Designing a small helical binder for a dirigent protein

A phenylalanine on one strand of our target offers its ring to a binder, and three side chains of the starting design gather around it. The target is a dirigent protein from Chloroflexota, and the binder is a 65-residue miniprotein that meets it with two helices.

The target sequence is: MLGEKLGQIVGPIKTSVLPANGPNPRFENSVEGSGTLAGVDVNCMATYTSDMQSDGSLYGECPNQGVIMTQTGEVATFRATGVGKFNSEGGIDFGGVAYFRTSTTALESLNSAVVVYTFKIDANNIATWDLWEWKY

The starting binder is: MDTPEERARQERIEGYVAALRFVKGLRKRYGPTENTEDLIRLLQKQIVKEFGDDDDPELLAEVRQ

The two are predicted to dock like this:
């Protein structure tokens, strides 16, 4: 069941079109943002790919290409998957799941968390990542 | 009343049009690239392929720009 909100991270995203391979368009996306996660202030950097399916939906994947950094230099890495759609505002809405790994005390609660998220890109290429715990 | 097949076609058109608008936005912001222009042509072809007589002709004109 949906649990507590864990944070929000906001920042610019750059999307590049990858070469068409088969019938489905692909994008490479690089995001840098800042906000809060698990009660601490963080920066986030990630690169992920997204593919358009035949029905116009998107599948996105960040295969351990995400980094969270605290203000004192503590680090967590993450992987994520999601599905999305282009929205009527000129952007993209994603929903999905992320998994974190860290050796730091500040973020250690993330190691056993299932995290569900929304990731919304607006028409100005600003992404807002909202994260909740999924209680199991 | 629309059939499931007709609703699916409409949803594909809506999705591809939204994707086309998004990619044209990338071109405006970052400039054209070979990949961007190839994708625009792919999306235009896909939309035209799905387009039927009952669909909005003004939308088709926008797509072909």
């Amino acid at each position: 069941m949906l649990g507590e909100k864990l944070g929000q991270i906001v920042g610019p995203i750059k999307t590049s079109v990858l070469p068409a391979n088969g019938p489905n368009p692909r994008f490479e996306n690089s995001v840098e943002g800042s906000g809060t996660l698990a009660g601490v202030d963080v920066n986030c950097m990630a690169t992920y790919t997204s593919d358009m399916q035949s029905d116009g939906s998107l599948y996105g994947e960040c295969p351990n290409q995400g980094v969270i950094m605290t203000q004192t230099g503590e680090v967590a890495t993450f992987r994520a998957t999601g599905v999305g759609k282009f929205n009527s505002e000129g952007g993209i809405d994603f929903g999905g799941v992320a998994y974190f790994r860290t050796s730091t005390t500040a973020l250690e609660s993330l190691n056993s968390a299932v995290v569900v998220y929304t990731f919304k890109i607006d028409a100005n290429n600003i992404a807002t990542w909202d994260l909740w715990e999924w209680k199991y | 009343m629309d059939t499931p097949e007709e609703r699916a076609r409409q949803e594909r058109i809506e999705g591809y049009v939204a994707a086309l608008r998004f990619v044209k936005g990338l071109r405006k912001r970052y400039g054209p690239t070979e990949n961007t222009e190839d994708l625009i042509r792919l999306l235009q072809k896909q939309i035209v392929k799905e387009f039927g007589d009952d669909d909005d002709p003004e939308l088709l004109a926008e797509v072909r720009q």

All structures and outcomes here are computed predictions, plausible but untested by experiment. That phenylalanine is the target's Phe86. Every mutation is in the binder, and each trial is compared with the baseline, the best design so far.

Trial 1 puts arginine in place of Tyr16, a first-helix residue that rests on the target's Met52 and hydrogen-bonds to its Ser54 backbone. The mutation is predicted to be harmless, with no gain, so the baseline stays. Arginine keeps both contacts, probably because it also combines reach with a hydrogen-bond donor.

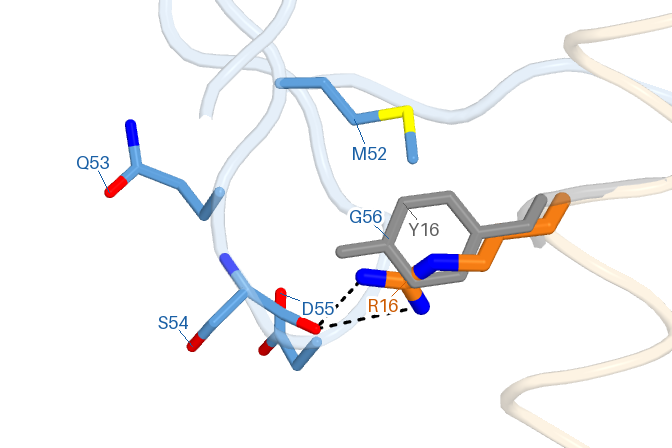
Arginine (orange) in place of Tyr16 (gray), with the target's Met52 and Ser54 (blue). Dashes in these pictures mark polar contacts in a single prediction; the discussion ignores those that don't recur across predictions.

Trial 2 changes the first helix with asparagine in place of Arg12, tryptophan in place of Gly15 and isoleucine in place of Phe22. Arg12 and Gly15 only graze the target, while Phe22 lies against its Thr15, Phe86 and Ile92. Together they are predicted to be very harmful. No reliable binding arrangement emerges, and this trial alone cannot assign blame.

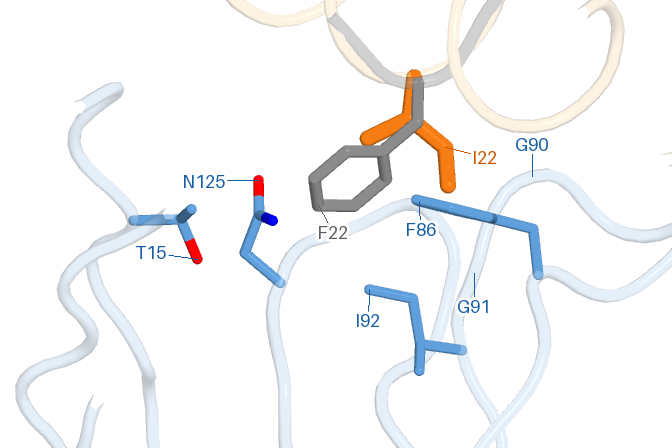
Isoleucine in place of Phe22, overlaid on the earlier pose beside the target's Thr15, Phe86 and Ile92.

Trial 3 takes just isoleucine in place of Phe22, at that same patch. This too is predicted to be very harmful, leaving the binder's placement uncertain. A shorter, branched side chain probably cannot cover the surface that the ring does.

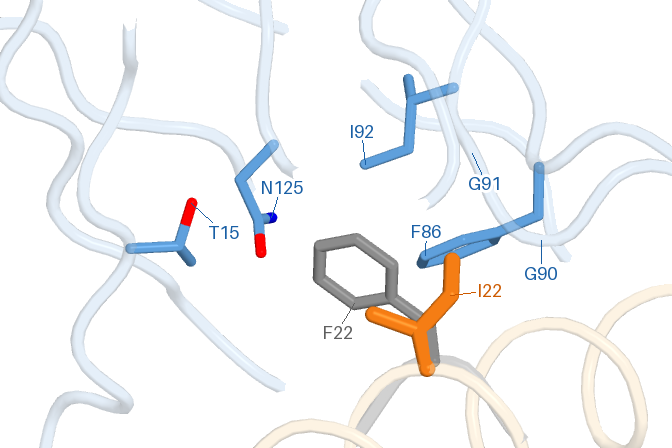
Isoleucine alone in place of Phe22, overlaid on the earlier pose near the target's Phe86 and Ile92.

Trial 4 combines serine in place of Glu11, phenylalanine in place of Tyr30 and histidine in place of Asn35. Glu11 has no lasting partner, and Tyr30 touches the target's Lys14. Asn35, on the second helix, lies along the target's Val17, Leu18 and Pro19 and hydrogen-bonds to that valine's backbone. The set is predicted to be harmful. Without a dependable structure, the cause stays open.

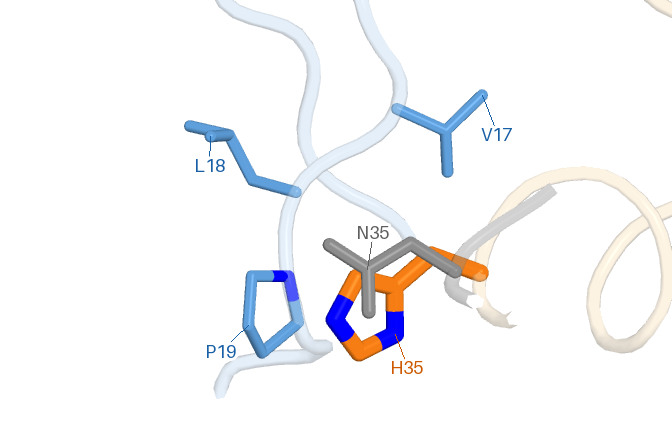
Histidine in place of Asn35, with the target's Val17, Leu18 and Pro19.

In trial 5 we have tyrosine in place of Thr36, which brushes the target's Val17 from the second helix. The prediction is that this is very harmful. The binder finds no clear position, perhaps because the ring needs too much room.

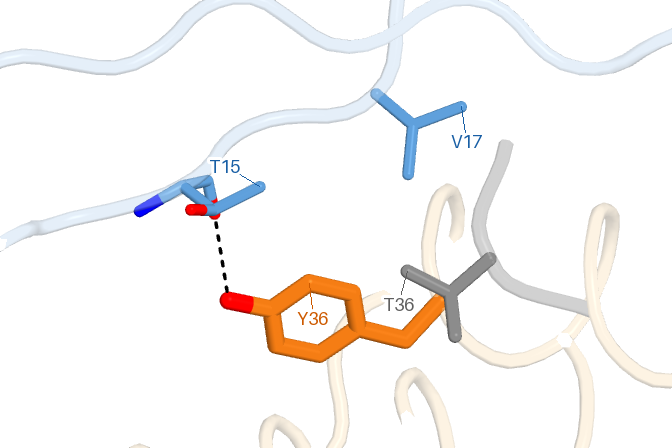
Tyrosine in place of Thr36, with the target's Thr15 and Val17.

Trial 6 puts leucine in place of Ala19, whose methyl group on the first helix meets the target's Met52 and Phe86. Leucine is predicted to be severely harmful. The complex becomes uncertain, and a likely explanation is that added bulk holds the helix off the target.

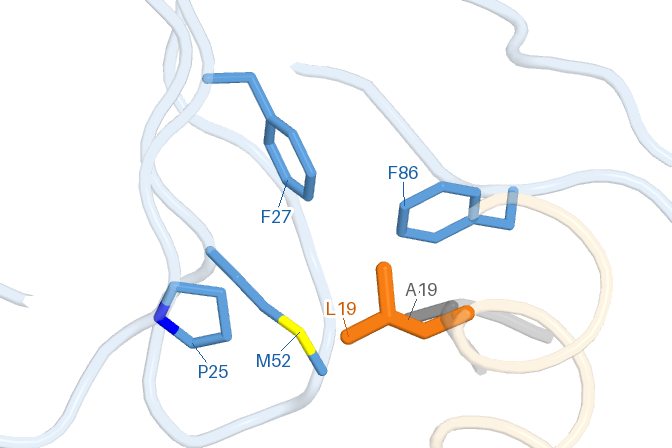
Leucine in place of Ala19, with the target's Phe27, Met52 and Phe86.

One helical turn along, trial 7 has isoleucine in place of Val23, which touches the target's Phe27. This is predicted to be neutral, and valine stays. Isoleucine makes the same contact, so one extra carbon seems to fit.

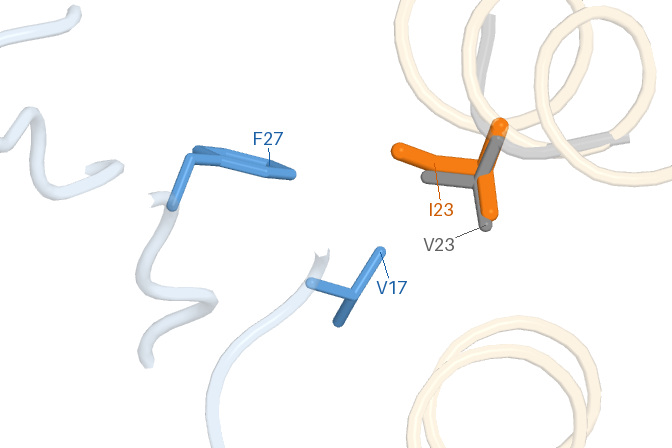
Isoleucine in place of Val23, with the target's Val17 and Phe27.

Trial 8 puts leucine in place of Thr36, again at the edge of the target's Val17. It is predicted to be harmful, though less so than tyrosine. Leucine sits against that valine, and the binder's Arg29 gains contact with the target's Asn124. These added contacts do not explain the loss.

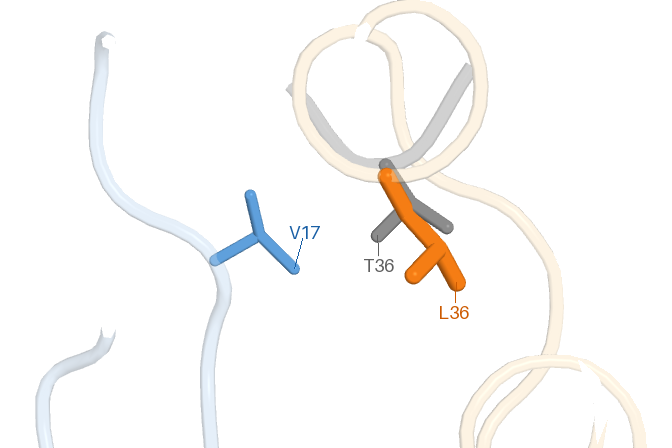
Leucine in place of Thr36, with the target's Val17.

Trial 9 isolates histidine in place of Asn35, the residue bonded to the target's Val17 backbone. Alone it is predicted to be harmless, though no better, and is not kept. The hydrogen bond goes, but histidine still covers the target's Val17, Leu18 and Pro19, suggesting that packing is enough here.

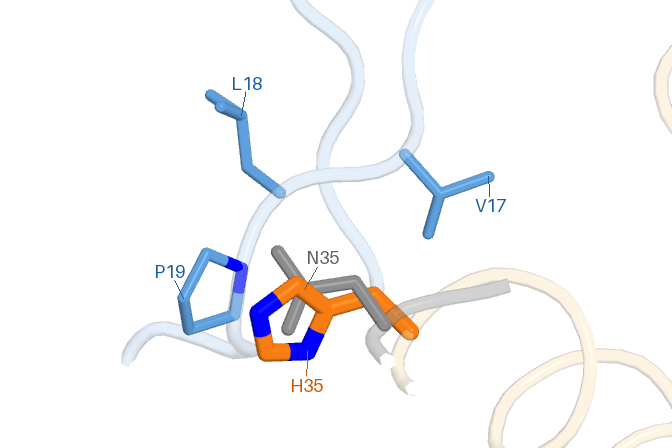
Histidine alone in place of Asn35, with the target's Val17, Leu18 and Pro19.

Trial 10 sets valine in place of Phe22, the ring against the target's Thr15, Phe86 and Ile92. Valine is predicted to be very harmful. No trustworthy arrangement results, and like isoleucine it probably leaves this patch underfilled.

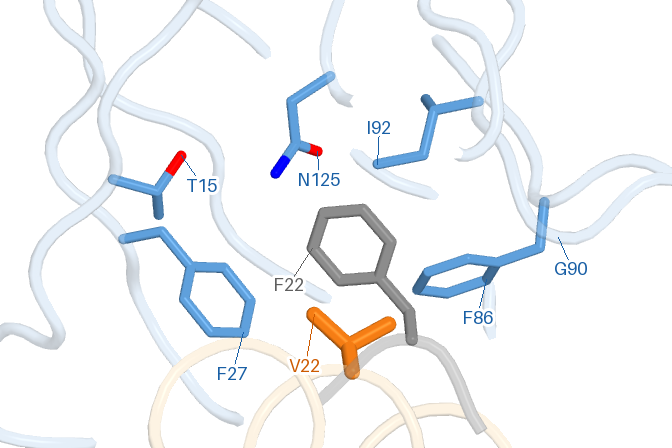
Valine in place of Phe22, with the target's Thr15, Phe86 and Ile92.

Trial 11 brings asparagine in place of Phe22, histidine in place of Tyr30 and arginine in place of Asn35. The old residues meet the target around Phe86, Lys14 and Val17, respectively. The combination is predicted to be strongly harmful, with no settled complex. Losing the ring at binder position 22 is a reasonable suspect, but the other mutations may contribute.

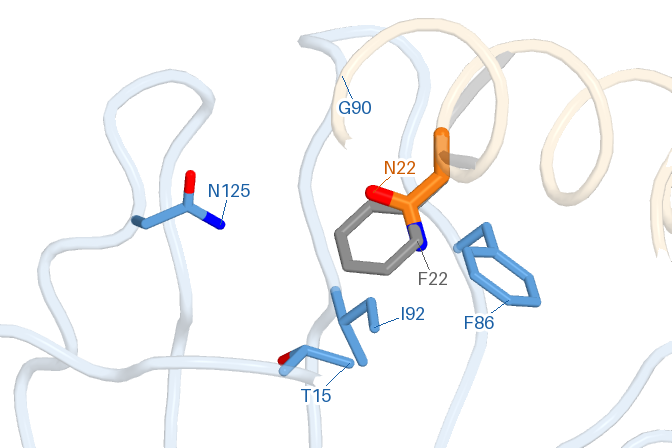
Asparagine in place of Phe22, overlaid on the earlier pose near the target's Thr15, Phe86 and Ile92.

Trial 12 puts glutamine in place of Tyr16, the partner of the target's Met52 and Ser54. The mutation is predicted to be helpful, and this design becomes the baseline. Yet glutamine holds no steady contact, and the binder's Ala19 loses touch with the target's Met52. The contacts do not account for the gain.

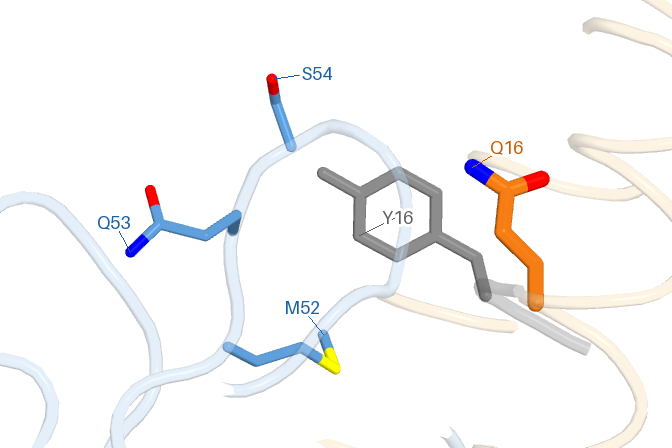
Glutamine in place of Tyr16, with the target's Met52, Gln53 and Ser54.

Trial 13 has tyrosine in place of Arg29, which reaches the target's Asn125 from late in the first helix. The predicted effect is neutral, so arginine stays. Tyrosine only skims the target's Asn124 and Asn125, while the binder's Tyr30 gains a hydrogen bond to the target's Ile13 backbone. Loss and gain may cancel.

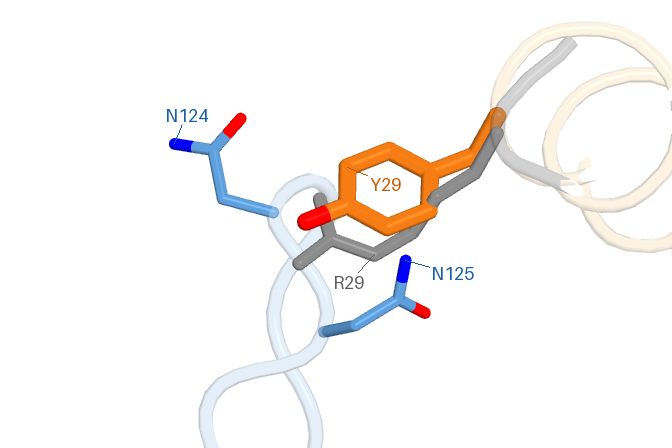
Tyrosine in place of Arg29, with the target's Asn124 and Asn125.

Trial 14 combines tyrosine in place of Gln16, tyrosine in place of Phe22 and methionine in place of Asp55. Neither Gln16 nor the loop residue Asp55 has a steady partner, while Phe22 touches the target's Thr15, Phe86, Gly91 and Ile92. The set is predicted to be very helpful, and all three enter the baseline.

The binder's Tyr16 now hydrogen-bonds to the target's Asn24 and rests on its Met52. The binder's Tyr22 meets the target's Phe27, Phe86 and Ile92, while its own Met55 finds no lasting contact. Elsewhere on the binder, Arg12 bonds to the target's Ser54 backbone, Leu43 reaches the target's Pro25, and Leu26 takes over from Leu39 against the target's Phe27. A better fit among aromatic rings may explain the gain, but no mutation can be credited alone.

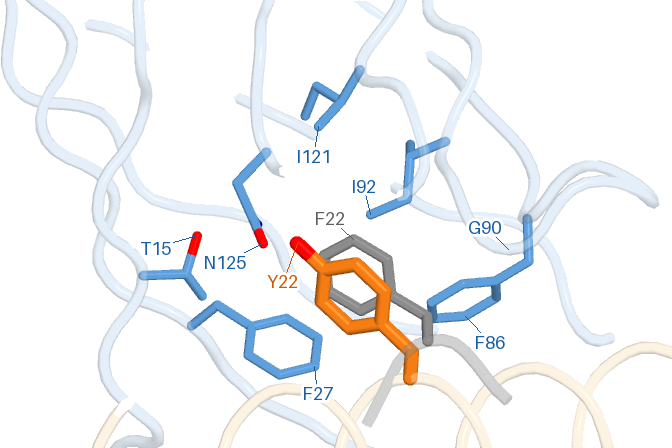
Tyrosine in place of Phe22, with the target's Phe27, Phe86 and Ile92.

Trial 15 puts serine in place of Arg12, methionine in place of Val23 and asparagine in place of Arg29. The arginines hydrogen-bond to the target's Ser54 and Asn125, respectively, and the valine touches its Phe27. These mutations are predicted to be very harmful, and the binder cannot be placed reliably. Shorter polar residues may miss their partners, or methionine may crowd the interface.

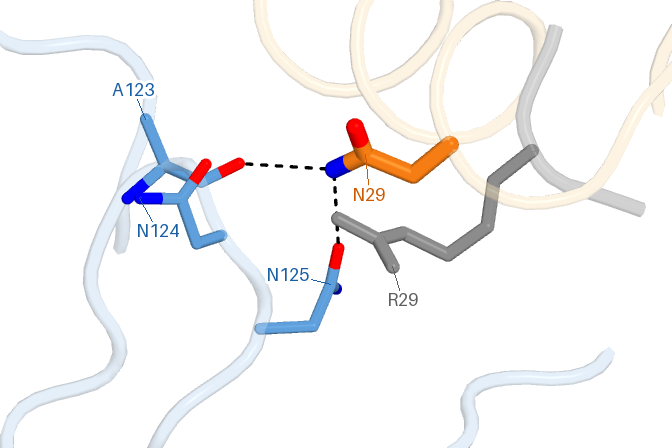
Asparagine in place of Arg29, with the target's Ala123, Asn124 and Asn125.

On the second helix, trial 16 has tyrosine in place of Gln46, which touches Pro23 in a target loop. Tyrosine is predicted to be helpful and joins the baseline. It keeps that contact, and the binder's Tyr16 now reaches the same proline. Aromatic faces often sit well on proline rings, which may be the advantage.

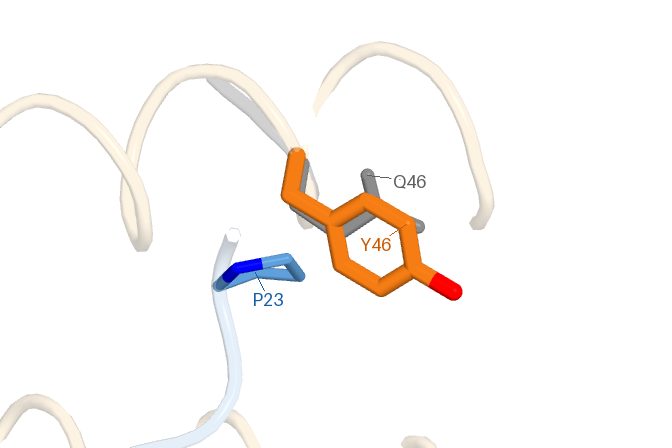
Tyrosine in place of Gln46, with the target's Pro23.

Trial 17 puts phenylalanine in place of Val23, opposite the target's Phe27. This is predicted to be very harmful. The ring reaches the target's Val17, Pro25, Phe27 and Phe86, but the binder's Tyr22 and Leu26 lose the target's Phe27, and the binder's Tyr16 loses the target's Pro23. Although Tyr22 picks up the target's Thr15 and Gly91, the larger residue seems to displace its neighbors from better positions.

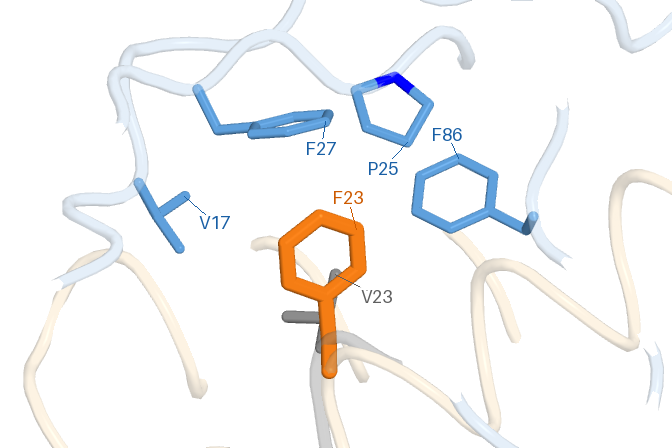
Phenylalanine in place of Val23, with the target's Val17, Pro25, Phe27 and Phe86.

Trial 18 sets methionine in place of Ala19, which lies on the target's Phe86. Methionine is predicted to be severely harmful, giving no reliable complex. As with leucine, the space appears too tight, even for a flexible chain.

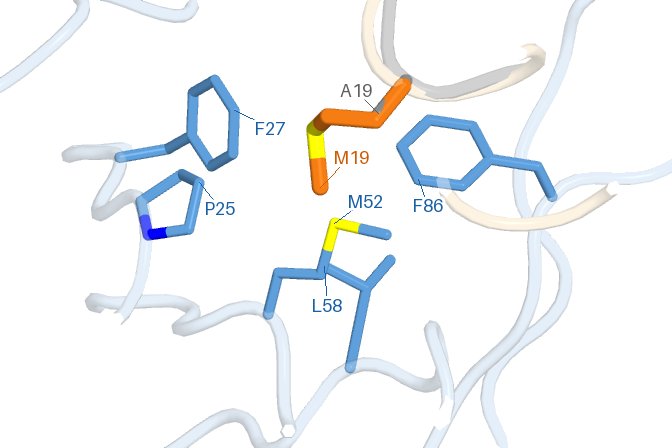
Methionine in place of Ala19, with the target's Phe27, Met52 and Phe86.

Trial 19 combines leucine in place of Ala19, serine in place of Val23 and phenylalanine in place of Leu39. The first two positions touch the target's Phe86 and Phe27, respectively, and the third, on the second helix, its Val17 and Pro25. The trio is predicted to be very harmful, with the binding arrangement unresolved. The leucine could suffice, given trial 6, but the effects are not separated.

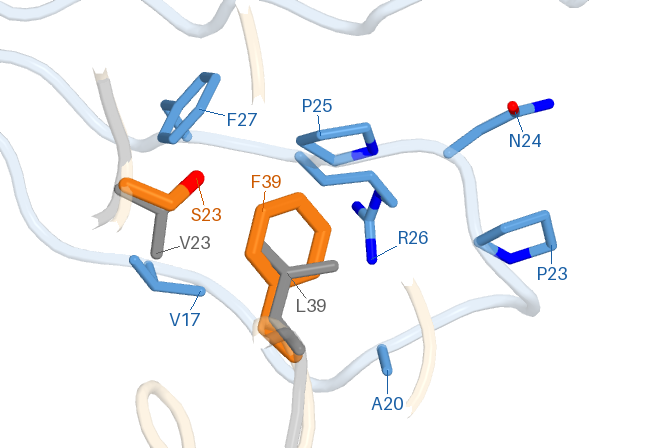
Phenylalanine in place of Leu39 and serine in place of Val23, overlaid on the earlier pose near the target's Val17, Pro25 and Phe27.

The best design overall comes from trial 16: MDTPEERARQERIEGYVAALRYVKGLRKRYGPTENTEDLIRLLQKYIVKEFGDDMDPELLAEVRQ

It is predicted to be far better than the start, and differs by tyrosine in place of Phe22, tyrosine in place of Gln46 and methionine in place of Asp55.

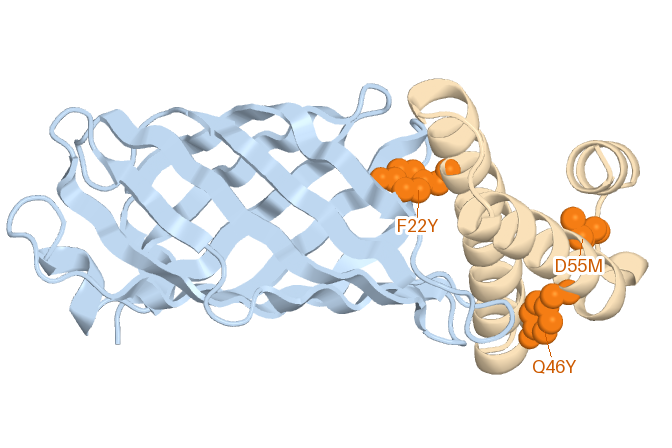
The final complex, with the target pale blue, the binder pale orange and side chains that differ from the start as orange spheres.

So what does this target want? The predictions favor an aromatic ring at binder position 22, against the target's Phe27, Phe86 and Ile92, flanked by alanine at binder position 19 and valine or isoleucine at 23. They favor tyrosine at binder position 46, on the target's Pro23. The best design also packs its leucines 26, 39 and 43 against the target and makes hydrogen bonds through its Arg12, Tyr16, Arg29, Tyr30 and Asn35, though positions 16, 29 and 35 accept some alternatives. In the binder, the predictions argue against smaller branched residues at 22, long side chains at 19, phenylalanine at 23 and added bulk at 36, even where a larger residue touches more of the target.